The binder covers a helical face of an HPt domain-containing protein, where a hydrophobic patch of leucine and phenylalanine lies beside small polar residues and a histidine, with charged side chains around them. It is a nanobody, and all three of its CDR loops reach this surface.

Target sequence: MDESVIDRAVYAELRDTTGAEFVAELVDTFIEEGPGMLAELRAARVESNAERFRRAAHSLKSNGRTFGAVKLTALAREFELKGLDADPVRDVGGLAALEAEYARAVAELKALRNG

Starting nanobody sequence: QVQLVESGGGLVQPGGSLRLSCAASGFSLSSTVGDSVGWFRQAPGQGLEAVAAITAFFGIPYYADSVKGRFTISRDNSKNTLYLQMNSLRAEDTAVYYCAAGGIRLFRSLSDVDYWGQGTLVTVSS

The structures, and every verdict on whether a mutation strengthens, weakens or preserves binding, are computed rather than measured. Numbering runs sequentially along each chain, without an antibody scheme. Each candidate is built on and compared with the best design so far, called the reference.

The first candidate, p.Arg105Asn, replaces a CDR3 arginine that forms a salt bridge with target Glu13 and hydrogen-bonds to the backbone of target Arg65 and Thr66. According to the prediction, this makes the binder far worse at holding the target. No reliable binding pose emerges. Asparagine presumably lacks both the reach and the charge to tie those sites together.

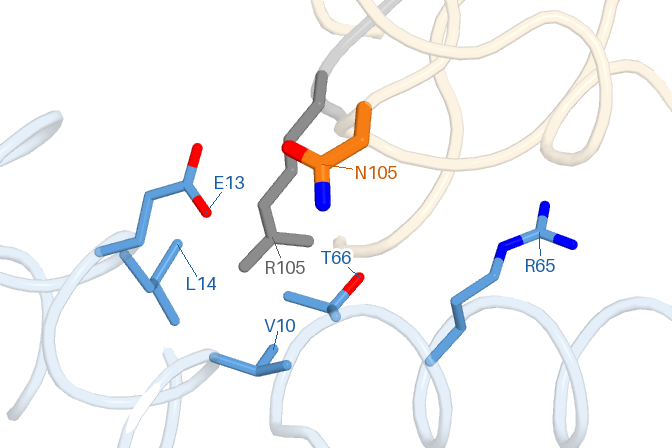
Binder p.Arg105Asn, with the old side chain gray and the new one orange, near target Glu13, Arg65 and Thr66 in blue. Throughout, dashed lines are the polar contacts of just the one model drawn; the text goes by what most predictions agree on, which may be fewer bonds.

In p.Gly34Leu + p.Asp114Ser, the outgoing CDR1 glycine makes a backbone hydrogen bond to target Ser62, and the CDR3 aspartate pairs with target Lys61 and Arg65. With both mutations in place, the binder is predicted to underperform the reference badly. Its position on the target becomes uncertain. Crowding by leucine, lost salt bridges or both could be responsible.

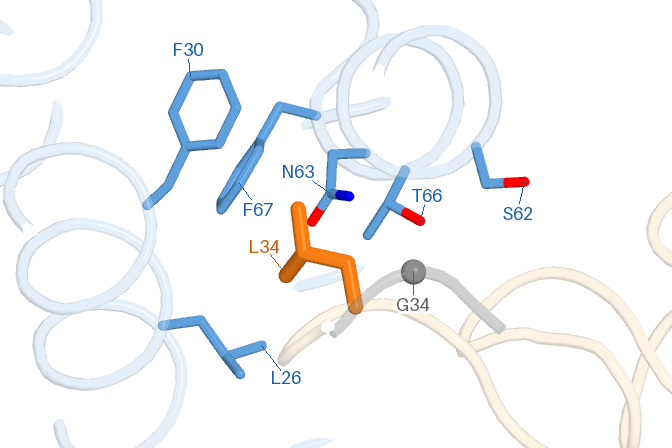
Binder p.Gly34Leu near target Ser62, Asn63 and Thr66.

Next, p.Thr32Asn changes a CDR1 threonine that rests against target Ser59 and hydrogen-bonds to it. Introduce it and you get an improvement in predicted binding, so this becomes the reference. Asn32 keeps those interactions and adds a hydrogen bond to target Asn63, probably because its amide can span partners that the hydroxyl could not. Elsewhere, binder Arg108 gains a hydrogen bond to target Thr17.

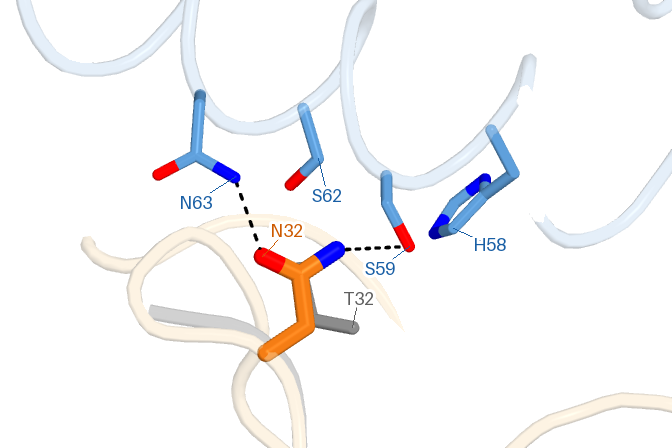
Binder p.Thr32Asn beside target Ser59 and Asn63.

Also in CDR1, p.Val33Ile + p.Asp35Gln alters a valine lying against target Leu26 and Thr29 and an aspartate hydrogen-bonded to target His58 and Ser62. Computed scoring places the pair far below the reference. There is no trustworthy complex to inspect. Disrupting the aspartate's bonds is a plausible cause, though this candidate alone cannot separate the mutations.

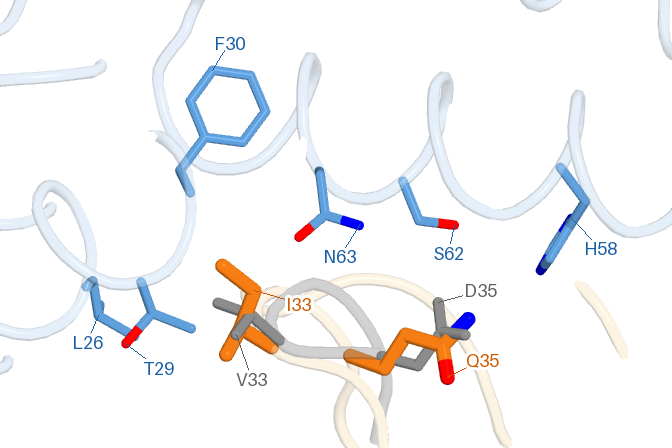
Binder p.Val33Ile + p.Asp35Gln with target Leu26, Thr29, His58 and Ser62.

The CDR1 residues changed by p.Phe27Leu + p.Ser28Tyr only graze the target, at His58 and Arg55 respectively. The prediction leaves the binder about as good at holding the target as before, and the reference stands. Leu27 makes no lasting contact and Tyr28 merely brushes Arg55, suggesting that these side chains contribute little.

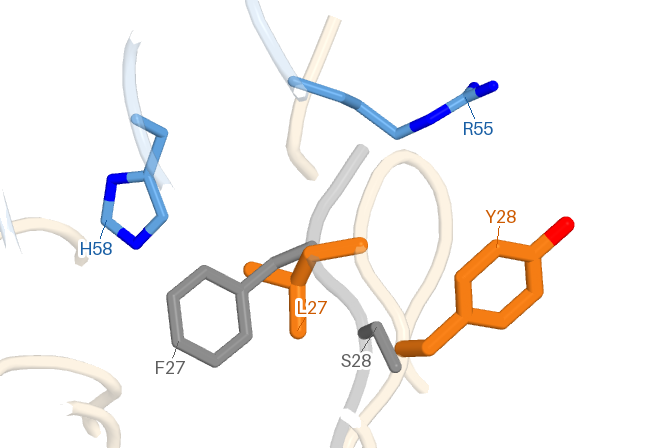
Binder p.Phe27Leu + p.Ser28Tyr near target Arg55 and His58.

With p.Val33Pro + p.Asp35Gln we return to the valine on target Leu26 and Thr29 and the aspartate on target His58 and Ser62. The modelled binder falls far short of the reference. It finds no convincing pose. Proline may distort CDR1, and glutamine may not reproduce the aspartate's hydrogen bonds.

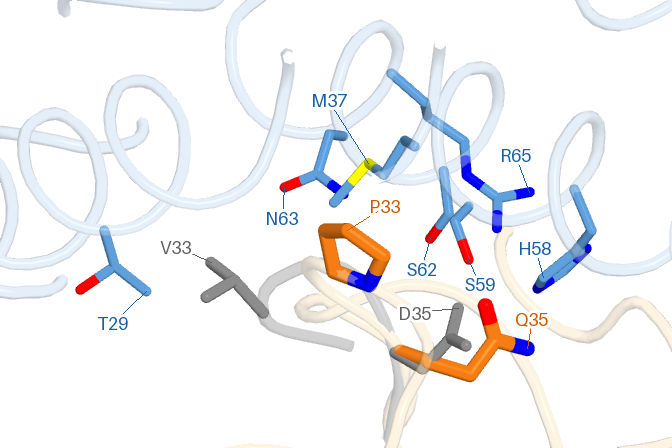
Binder p.Val33Pro + p.Asp35Gln, laid onto the reference pose, near target Thr29, His58 and Ser62.

The single mutation p.Asp35Glu keeps the charge facing target His58 and Ser62 and lengthens the side chain by one methylene. What you get is a steep decline in predicted binding. The complex is no longer well defined. Charge alone seems insufficient here, and the hydrogen bonds probably depend on aspartate's shorter reach.

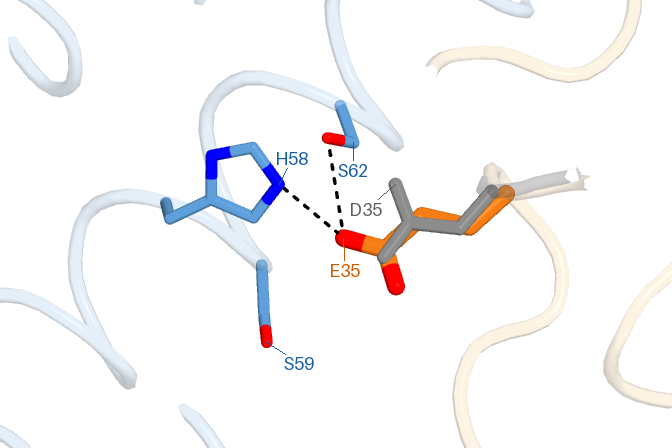
Binder p.Asp35Glu beside target His58, Ser59 and Ser62.

Candidate p.Asp35Thr + p.Ile104Lys changes that same partner of His58 and Ser62, along with a CDR3 isoleucine seated on target Leu26 and Thr66. The calculation ranks it far below the reference. It cannot be placed reliably. Threonine may miss the aspartate's bonds, while lysine brings a charge to a largely nonpolar contact, and either could be costly.

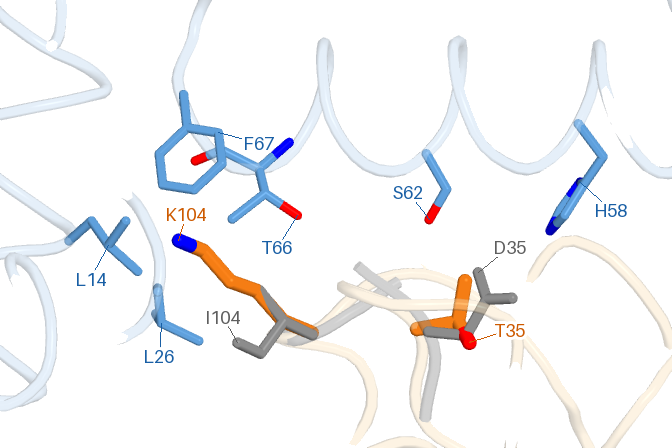
Binder p.Asp35Thr + p.Ile104Lys, laid onto the reference pose, near target Leu26, His58, Ser62 and Thr66.

In p.Phe57Thr + p.Tyr115Met, the old residues are a CDR2 phenylalanine against target Thr29 and a CDR3 tyrosine hydrogen-bonded to target Glu80. According to the prediction, the pair makes the binder much worse at holding the target. No dependable pose results. Methionine cannot replace the tyrosine hydroxyl and threonine offers less surface than a ring, but the blame cannot be apportioned.

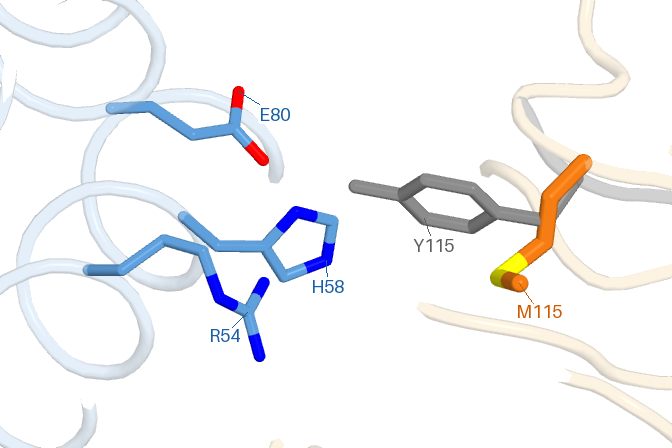
Binder p.Tyr115Met near target Arg54, His58 and Glu80.

Now p.Val33Ile comes alone, adding a carbon to the side chain on target Leu26 and Thr29. With it in place, the binder is predicted to outperform the reference, and Ile33 is carried forward with Asn32. Isoleucine keeps the old contacts and also reaches target Phe30, Asn63 and Phe67, although binder Ile104 loses touch with target Leu26. Better filling of the hydrophobic patch is the likely gain. This also implicates p.Asp35Gln in the earlier pairing.

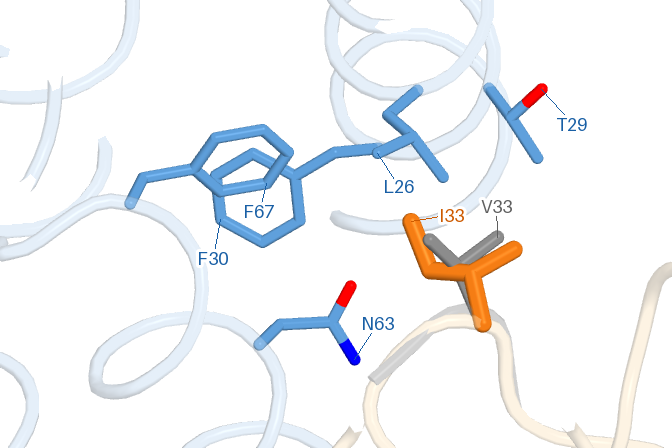
Binder p.Val33Ile among target Leu26, Thr29, Phe30, Asn63 and Phe67.

Next door, p.Gly34Gln gives a side chain to a glycine that now only skims target Ser62, Asn63 and Thr66. Introduce it and predicted binding drops sharply. The binder has no clear seat on the target. As may have happened with leucine, a side chain probably keeps the loop from approaching the helix.

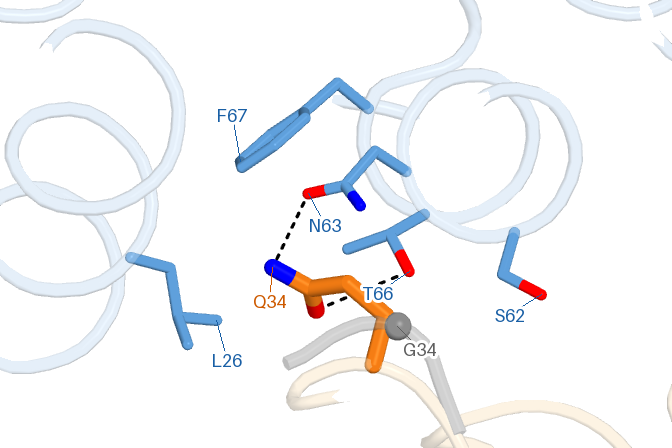
Binder p.Gly34Gln near target Ser62, Asn63 and Thr66.

In CDR2, p.Ile60Arg replaces an isoleucine leaning on target Phe22. Computed scoring places it about level with the reference, and it is not kept. Arg60 still lies against Phe22, and binder Ile104 regains target Leu26. Arginine's aliphatic stem can apparently stand in for isoleucine here.

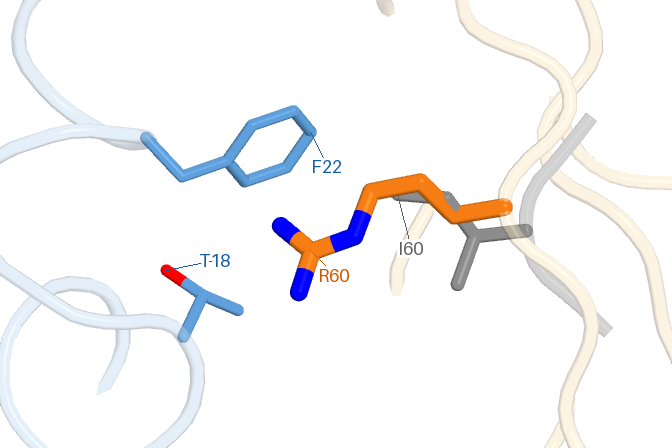
Binder p.Ile60Arg beside target Thr18 and Phe22.

With p.Arg105Tyr, an aromatic ring replaces the arginine linking target Glu13 to the backbone of target Arg65 and Thr66. The prediction makes this binder far worse at holding the target. Its pose is unresolved. Tyrosine is larger than asparagine but equally uncharged, so both results suggest a need for arginine's positive, hydrogen-donating tip.

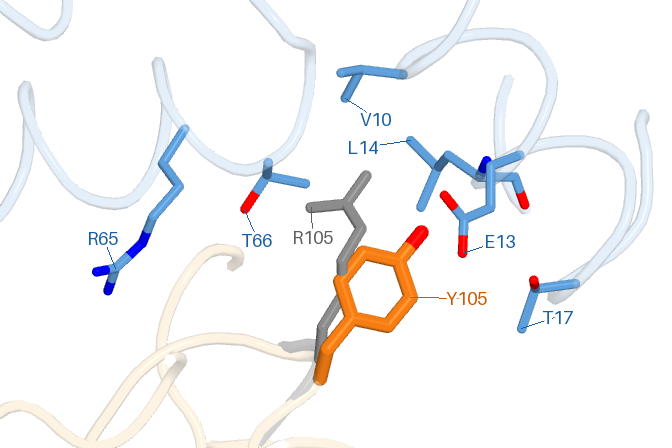
Binder p.Arg105Tyr near target Glu13, Arg65 and Thr66.

Candidate p.Ile33Tyr changes the isoleucine nestled among target Leu26, Thr29, Phe30, Asn63 and Phe67. With tyrosine in place, the binder is predicted to underperform the reference by a wide margin. No credible pose shows why, but burying a hydroxyl among nonpolar side chains without a partner could be the cost.

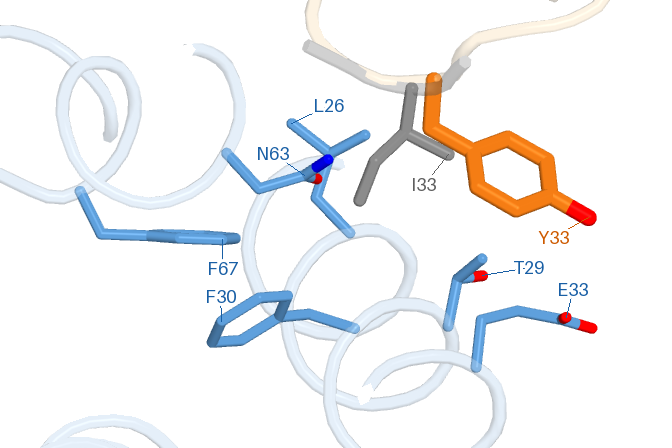
Binder p.Ile33Tyr among target Leu26, Phe30, Asn63 and Phe67.

The pair p.Ile33Phe + p.Phe57Arg alters the same isoleucine in the hydrophobic patch, together with the CDR2 ring on target Thr29. Introduce both and you get better predicted binding, making this the reference. Phe33 keeps the isoleucine's partners and adds target Thr66, while Arg57 forms a salt bridge with target Glu33. Binder Gly34 gains a backbone hydrogen bond to target Asn63. In exchange, binder Asn32 loses its hydrogen bond to target Ser59, and binder Phe58 and Ile60 lose contact with target Glu25 and Phe22 respectively. Fuller packing, the new charge pair or both may explain the gain. That a ring fits here supports the idea that tyrosine's trouble is its hydroxyl.

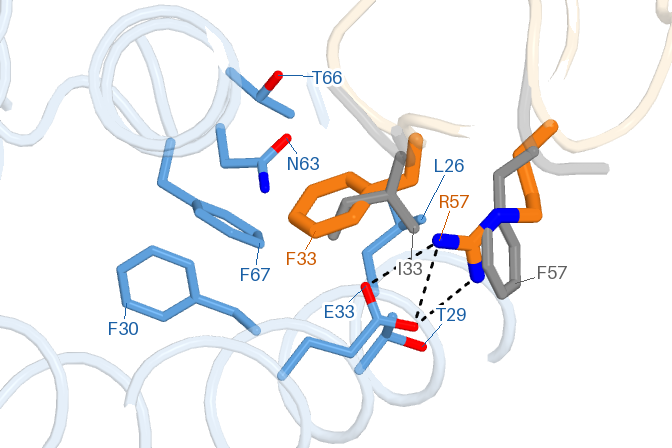
Binder p.Ile33Phe + p.Phe57Arg with target Thr29, Phe30, Glu33, Thr66 and Phe67.

In p.Phe33Ile + p.Asp35Tyr, the ring in the hydrophobic patch reverts to isoleucine, and the aspartate bonded to target His58 and Ser62 becomes aromatic. Computed scoring puts this candidate far below the reference. Ile33 loses target Thr66 and Phe67 and picks up Met37. Tyr35 hydrogen-bonds to His58 and presses against it and Ser62, but the bond to Ser62 is gone. Binder Asn32 and Gly34 lose their bonds to target Asn63, and binder Phe27 leaves His58, although the contacts given up in the previous step return. The bulky tyrosine may displace CDR1, but its effect is not isolated from the reversion.

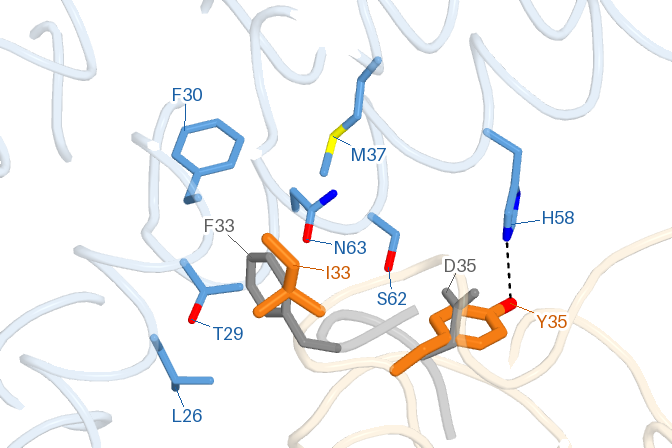
Binder p.Phe33Ile + p.Asp35Tyr near target Phe30, Met37, His58, Ser62 and Asn63.

The best design overall carries p.Thr32Asn + p.Val33Phe + p.Phe57Arg relative to the start. It is predicted to bind far better than the starting nanobody, and its interface is modelled with confidence.

Final sequence: QVQLVESGGGLVQPGGSLRLSCAASGFSLSSNFGDSVGWFRQAPGQGLEAVAAITARFGIPYYADSVKGRFTISRDNSKNTLYLQMNSLRAEDTAVYYCAAGGIRLFRSLSDVDYWGQGTLVTVSS

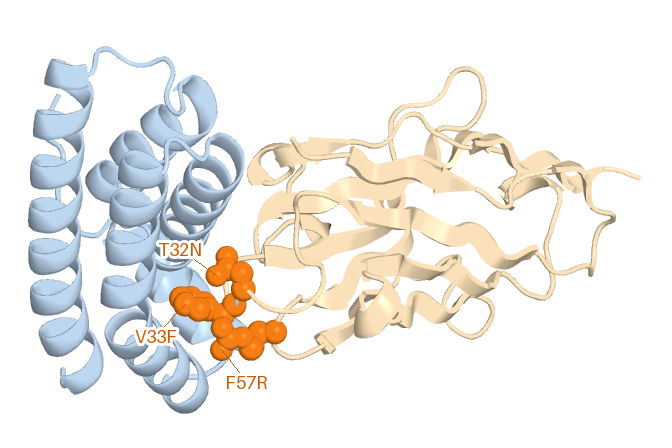
The whole final complex, with the target pale blue, the binder pale orange and the side chains that differ from the start as orange spheres.

Against this target, the predictions favor a binder anchored through CDR1. Position 33 calls for a sizeable nonpolar side chain against target Leu26, Phe30 and Phe67: isoleucine improves on valine, and phenylalanine does best in the company of Arg57, which pairs with target Glu33. Around it, the preference is for Asn32 to reach target Asn63, glycine at 34 for a close approach, and Asp35 to meet target His58 and Ser62. In CDR3, Arg105 is favored for joining target Glu13 to the helix backbone. The best model also keeps Ile104 on target Thr66, Asp112 and Asp114 facing the basic patch of target Lys61 and Arg65, Tyr115 on target Glu80, and CDR2 Phe58 on target Phe22 and Leu26, though none of these is tested alone. Binder positions 27, 28 and 60 look tolerant. The predictions argue against tyrosine at 33, a bulky side chain at 34, and replacing Arg105 or Asp35, even when the aspartate gives way only to glutamate.